# Side-chain substitutions in a nanobody against a DUF4926 protein

A single serine interrupts a run of leucines along one strand of our target, a bacterial DUF4926 domain-containing protein. Nearby lie a tyrosine-bearing loop and a strongly acidic one. The binder is a 126-residue nanobody.

Target sequence: MLQVGTLIRVIYPEYAVGIYGELQAEEKSGRWIVKLLKNPLEDEDDNEPLLLSLEESDFEVASTAEE

Starting nanobody: EVQLVESGGGLVQPGGSLRLSCAASGFTINKKTVIHWVRRAPGKGEELVARIDLFDGKTYYADSVKGRFTISADISKNTAYLQMNSLRVEDTAVYYCARSNIINIHGGNLDYINHWGQGTLVTVSS

In silico complex, binder last:
């Protein structure tokens, strides 16, 4: 069951595939705000995490990251 | 405080062109920023016109404006733009600049826009 704090692995978009994230909030549309644990768009001055709004089809629950 | 100030609206004849500007203050337009142009025509709801994701420069357009409008941003000037060509009477609306720090995958959803500008009126008429 998806909830805030659930660890996920990104399936889409291509630049973030395979990166783990944490569900931050459920949106009215049924989408999720996801905070990526690694910023694939690293820039020299970027200190903030990357936040994505994803559909459930864009990620999968990451049970293996716990292990 | 965060502000977005639109400019460049006005009266133009069908087939004409306008360039709208959206000057940002109180924050820096950066690679995590998503900029939207949204319009509200008389008697109609809000329509997402264009979106640019600054992290990769990818753009999205409403079908009604595709091929005619171009969204862009100049990070060094902290300003976003909407170039509107081949204007039609149906493009008459108040145009709003809006920003989000959340990248909306699969297109525009207005639910997480953090800040809106005041709007600039574009009138397309003979």
């Amino acid at each position: 069951m998806l909830q805030v704090g659930t660890l996920i692995r990104v399936i889409y978009p291509e630049y973030a595939v395979g990166i783990y994230g944490e569900l931050q909030a459920e949106e009215k549309s049924g989408r999720w705000i996801v905070k990526l644990l690694k910023n694939p768009l690293e820039d020299e001055d970027d200190n903030e995490p990357l936040l994505l709004s994803l559909e459930e089809s864009d990620f999968e629950v990451a049970s293996t990251a716990e292990e | 405080e965060v502000q977005l100030v639109e400019s460049g609206g006005g009266l133009v004849q069908p087939g004409g062109s306008l360039r709208l500007s959206c000057a940002a203050s109180g924050f820096t337009i950066n690679k995590k920023t998503v900029i939207h142009w949204v319009r509200r025509a008389p008697g109609k709801g809000e329509e997402l016109v264009a979106r640019i994701d600054l992290f990769d420069g990818k753009t999205y357009y409403a079908d009604s404006v595709k091929g005619r409008f171009t969204i862009s941003a100049d990070i060094s000037k902290n300003t976003a733009y909407l170039q509107m060509n081949s204007l039609r009477v149906e493009d008459t609306a108040v145009y709003y600049c809006a920003r989000s720090n959340i990248i909306n995958i699969h297109g525009g959803n207005l639910d997480y826009i953090n800040h809106w500008g005041q709007g600039t009126l574009v009138t397309v008429s003979s």

At the outset, the binder's CDR3 loop pairs backbone to backbone with that serine, S53, and with target L51. CDR2 rests on target Y15 and L41, while CDR1 meets the acidic loop. All structures and binding changes here are computed predictions, not observations. Each mutant is compared with the template, the best design so far.

## F55H

Binder F55, in CDR2, lies against target Y15 and L41. The F55H mutant is predicted to bind about as well as the template, so F55 stays. Histidine reaches the same residues, suggesting that one ring can stand in for the other.

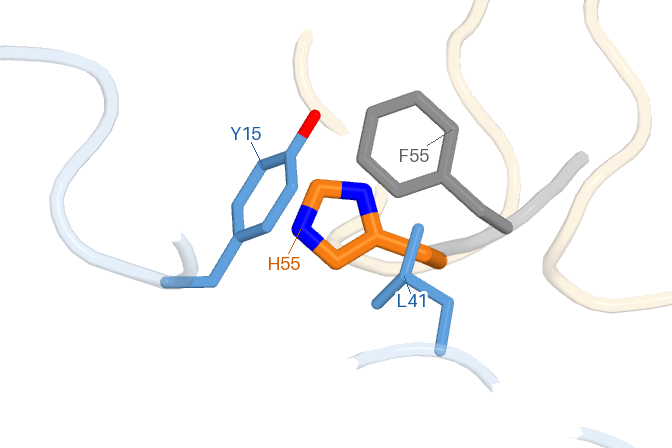
F55H beside target Y15 and L41, with the old side chain gray, the new one orange and target residues blue. Only one of the repeated predictions is pictured each time, with dashes for its possible hydrogen bonds; the text goes by what most predictions agree on, which may be fewer bonds.

## K32R

In CDR1, K32 forms a salt bridge with target D46, hydrogen-bonds to the E48 backbone and touches L50. Judged against the template, K32R confers no appreciable change in predicted binding and is not kept. Arginine bridges to target D43, D46 and E48, but extra ion pairs may earn little where water competes for them.

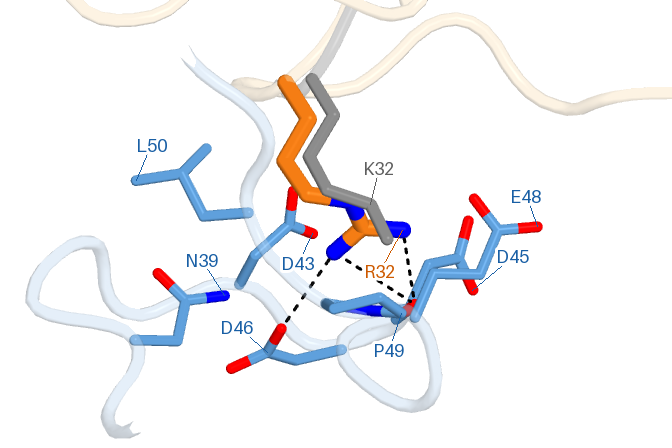
K32R with target D43, D45, D46, E48 and L50.

## I103N

CDR3 residue I103 contacts target L50 and L52, and its backbone pairs with L51 and S53. Bearing the I103N substitution, the binder is predicted to bind far more strongly, and it becomes the template.

Asparagine keeps the pairing and the L50 contact but leaves L52. The pose shifts: binder F55 reaches target L50, and binder N104 meets P13, while binder I105 leaves Y12 and P13. The gain plausibly comes from this reseating of the loop.

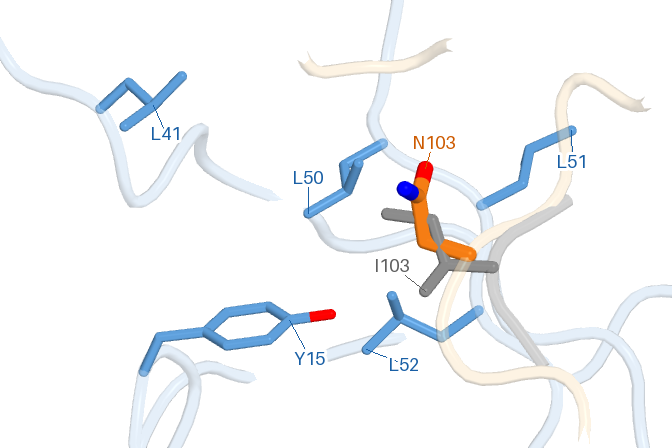
I103N with target L50, L51 and L52.

## D56E

D56, in CDR2, sits against target Y15. The D56E mutant is predicted to bind less avidly than the template and is dropped. Glutamate also touches Y15, so the contacts do not explain the loss.

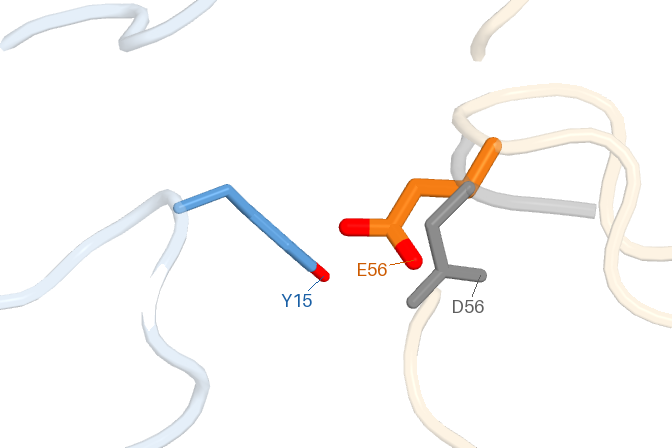
D56E beside target Y15.

## N103P

Binder N103 touches target L50 and makes backbone hydrogen bonds with L51 and S53. Judged against the template, N103P confers greatly diminished predicted binding, so N103 stays. No reliable bound structure emerges. Proline lacks a backbone amide hydrogen and probably disrupts the strand pairing.

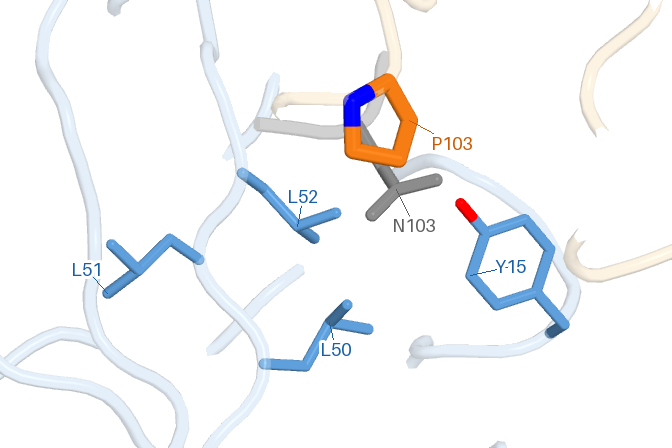
N103P near target L50, L51 and L52.

## I102V

I102, in CDR3, nestles among target I33, L51, L52 and S53. With the I102V substitution, the binder is expected to bind less strongly, and isoleucine is retained. Valine, one carbon smaller, loses I33 and presumably underfills this hydrophobic patch.

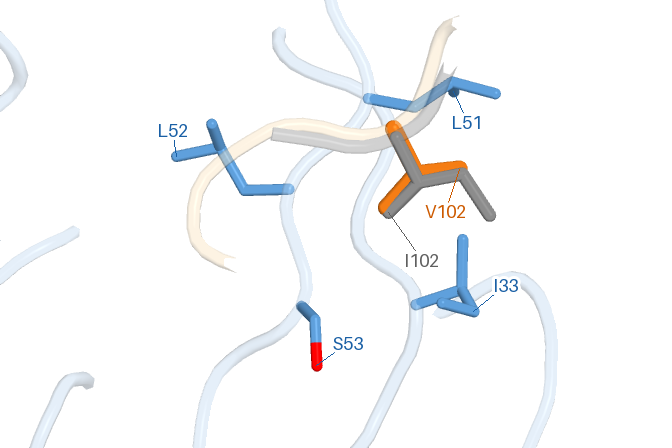
I102V with target I33, L51, L52 and S53.

## N104L

CDR3 residue N104 touches target P13, hydrogen-bonds to the S53 backbone and bonds through its own backbone to R31. The N104L mutant is expected to bind far less avidly and is rejected. It cannot be placed on the target with confidence. Leucine is similar in size, which suggests that asparagine's polar amide matters.

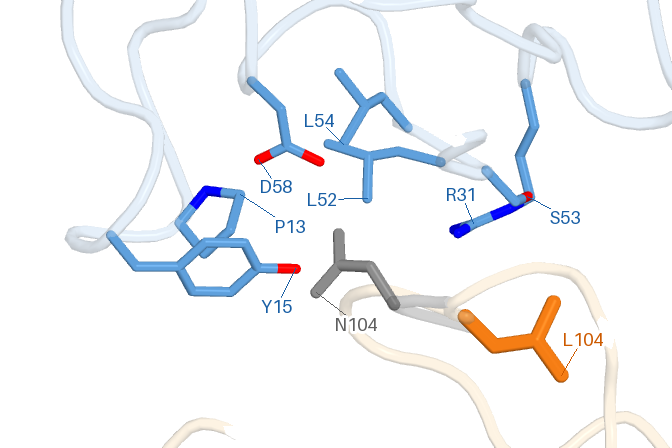
N104L near target P13, R31 and S53.

## N101R

N101, in CDR3, only grazes target L51. Judged against the template, N101R confers improved predicted binding and is carried forward. Arginine forms a salt bridge with target E48. Its length and charge apparently let a nearly idle position reach the acidic loop.

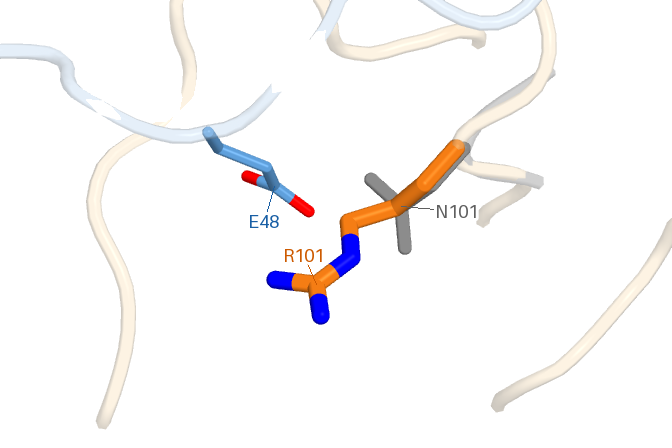
N101R with target E48.

## F55I

Binder F55 now contacts target Y15, P40, L41 and L50. Bearing F55I, the binder is predicted to bind more strongly, and this mutant becomes the template.

Isoleucine keeps all but P40. In CDR1, N30 gains a hydrogen bond to target D46, while binder K32 meets L41 and trades its D46 salt bridge for a bond to that residue's backbone. A compact hydrophobic side chain may let both loops settle better.

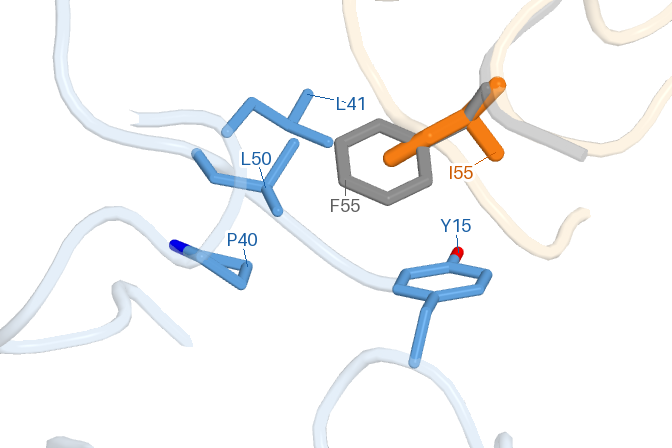
F55I among target Y15, P40, L41 and L50.

## D56V

Binder D56 still leans on target Y15. The D56V mutant is expected to bind about as well as the template, which stands. Valine preserves that contact, although binder K58 loses its hydrogen bond to target Y12. The negative charge seems dispensable.

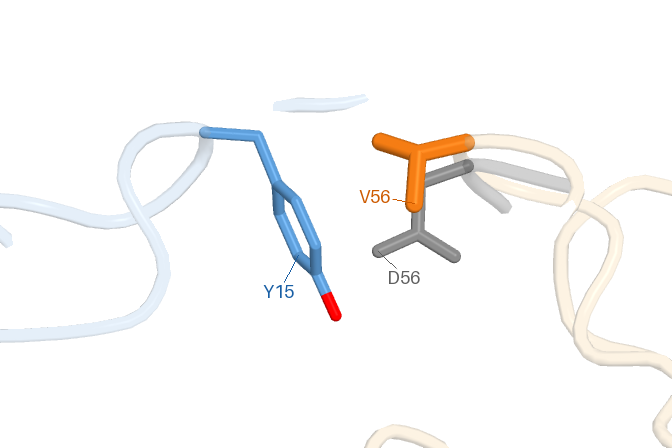
D56V beside target Y15.

## N104V

This substitution puts a branched, nonpolar residue where binder N104 meets target P13, R31 and S53. Against the template, N104V confers sharply diminished computed binding and is discarded. Valine merely rests against S53, and binder N103 loses target L50. The missing hydrogen bonds are a probable cause.

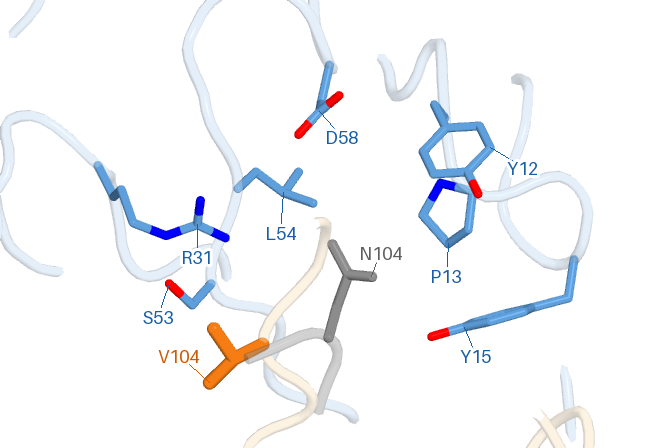
N104V with target P13, R31 and S53.

## N103I

Binder N103, lying along target L50, L51 and S53, returns to its starting identity. Bearing N103I, the binder is predicted to bind far less strongly, so asparagine stays.

The backbone pairing survives, but isoleucine contacts L52 instead of L50. Despite some gains elsewhere, binder K58, R101 and N104 lose their links to target Y12, D46 and P13, respectively. This position again appears to govern how the whole interface sits.

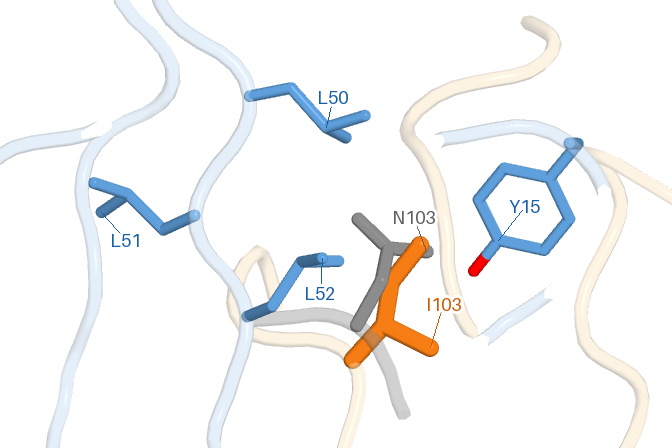
N103I with target L50, L51 and L52.

## K31R

K31, in CDR1, just brushes target L41 and E44. The K31R mutant is predicted to bind about as well as the template and is not adopted. Arginine settles against L41, a peripheral contact that seems to add little.

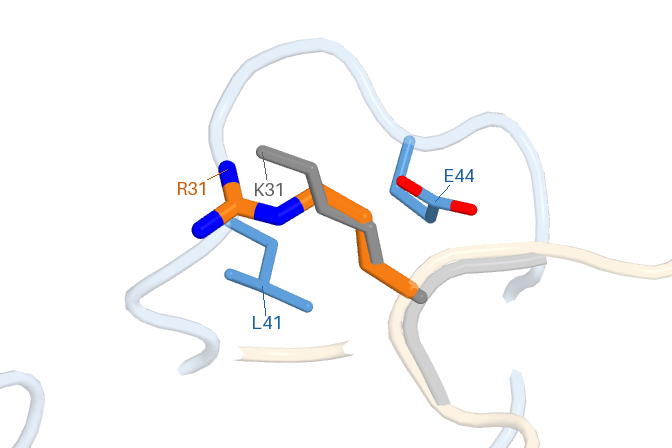
K31R with target L41 and E44.

## N104K

Here a long, positive side chain replaces binder N104 beside target P13, R31 and S53. Judged against the template, N104K confers diminished predicted binding and is set aside.

Lysine keeps the backbone bond to R31 and touches target Y12, P13 and L54. However, the S53 hydrogen bond disappears and the new charge lies close to R31, and both changes probably contribute to the predicted loss.

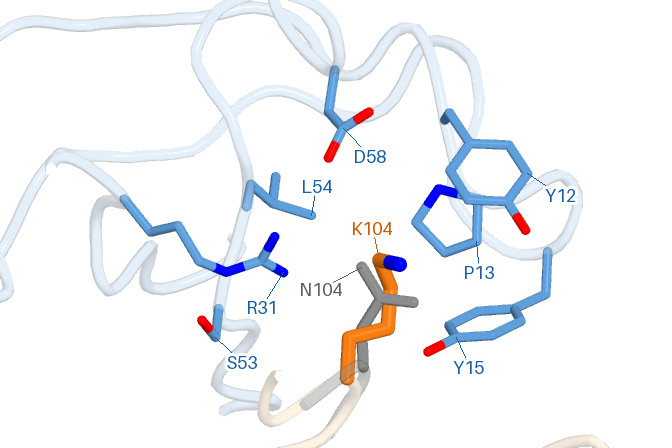
N104K with target Y12, P13, R31 and L54.

## I102T

Binder I102 covers target I33 and the strand from L51 to S53. With I102T, the binder is expected to bind far less strongly, and the template is unchanged. No dependable pose is found. Threonine is both smaller and more polar, presumably a poor match for this oily surface.

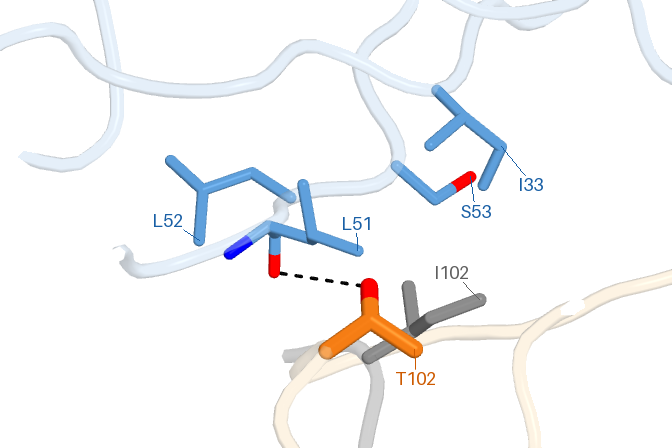
I102T near target I33, L51, L52 and S53.

## I55T

Binder I55 touches target Y15, L41 and L50. The I55T mutant is predicted to bind less avidly, so isoleucine remains. Both this position and binder N103 lose L50, and binder N30 loses its bond to target D46. Threonine may be too short to span the patch.

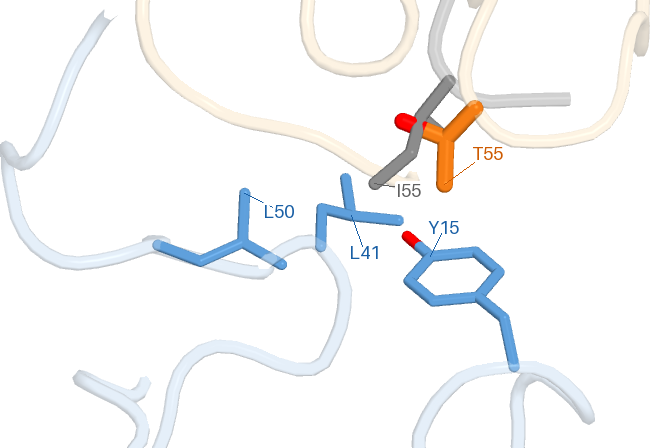
I55T with target Y15, L41 and L50.

## N104T

Threonine offers a hydroxyl in place of the amide of binder N104, next to target P13, R31 and S53. Compared with the template, N104T confers greatly diminished modelled binding and is not kept. Its placement is uncertain, but polarity alone seems insufficient without asparagine's shape and reach.

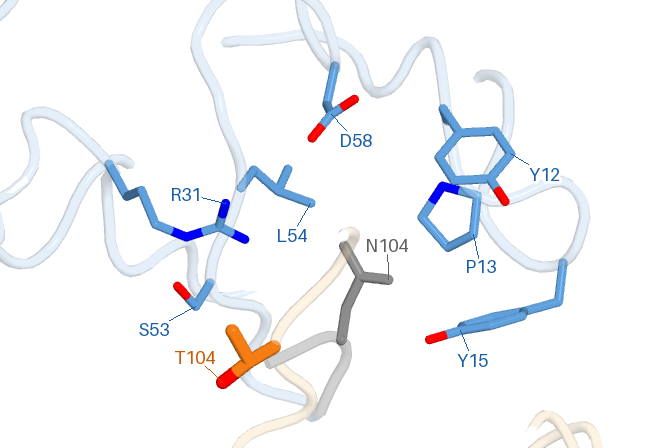
N104T near target P13, R31 and S53.

## I102M

Flexible methionine replaces binder I102 against target I33, L51, L52 and S53. Bearing I102M, the binder is predicted to bind less strongly, and I102 stays.

Methionine touches the same residues, but binder I55 loses target L50, and CDR1 gives up hydrogen bonds to the acidic loop while regaining a salt bridge. The different shape may nudge the other loops out of position.

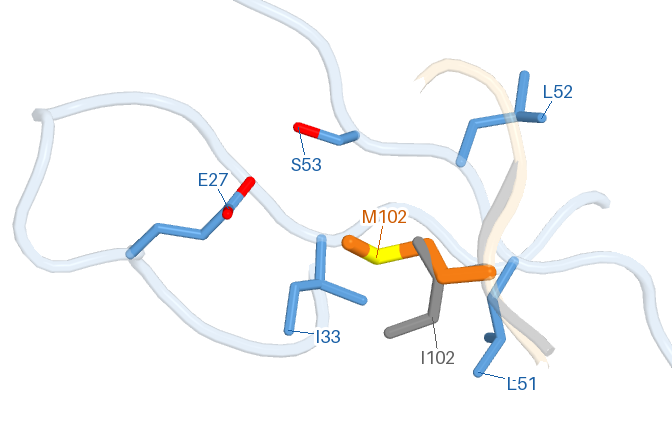
I102M with target E27, I33, L51, L52 and S53.

## The final design and what the target wants

The best design carries F55I/N101R/I103N. It is predicted to bind far better than the starting nanobody, and its interface is modelled with confidence.

Final sequence: EVQLVESGGGLVQPGGSLRLSCAASGFTINKKTVIHWVRRAPGKGEELVARIDLIDGKTYYADSVKGRFTISADISKNTAYLQMNSLRVEDTAVYYCARSRINNIHGGNLDYINHWGQGTLVTVSS

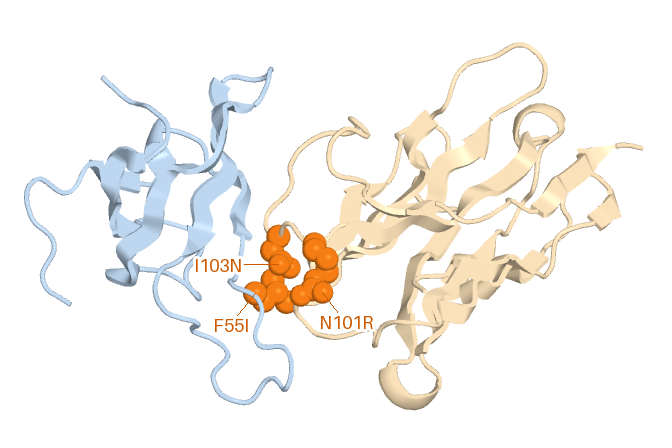
The final complex, with the target pale blue, the binder pale orange and the F55I/N101R/I103N side chains as orange spheres.

The predictions favor a CDR3 that pairs its backbone with target L51 and S53, with binder positions 102 to 104 carrying the interface. Position 102 needs isoleucine's hydrophobic bulk and shape, 103 does best with asparagine, and 104 needs asparagine's hydrogen-bonding geometry.

Around this core, they favor isoleucine at binder position 55, against target Y15, L41 and L50, and arginine at 101, facing target D46 and E48. Binder positions 31 and 32 accept lysine or arginine, and 56 accepts aspartate or valine.

The substitutions they disfavor in the binder are smaller, polar or more flexible residues at 102, proline or isoleucine at 103, and nonpolar, beta-branched or positive residues at 104. Threonine at 55 and glutamate at 56 are also best avoided.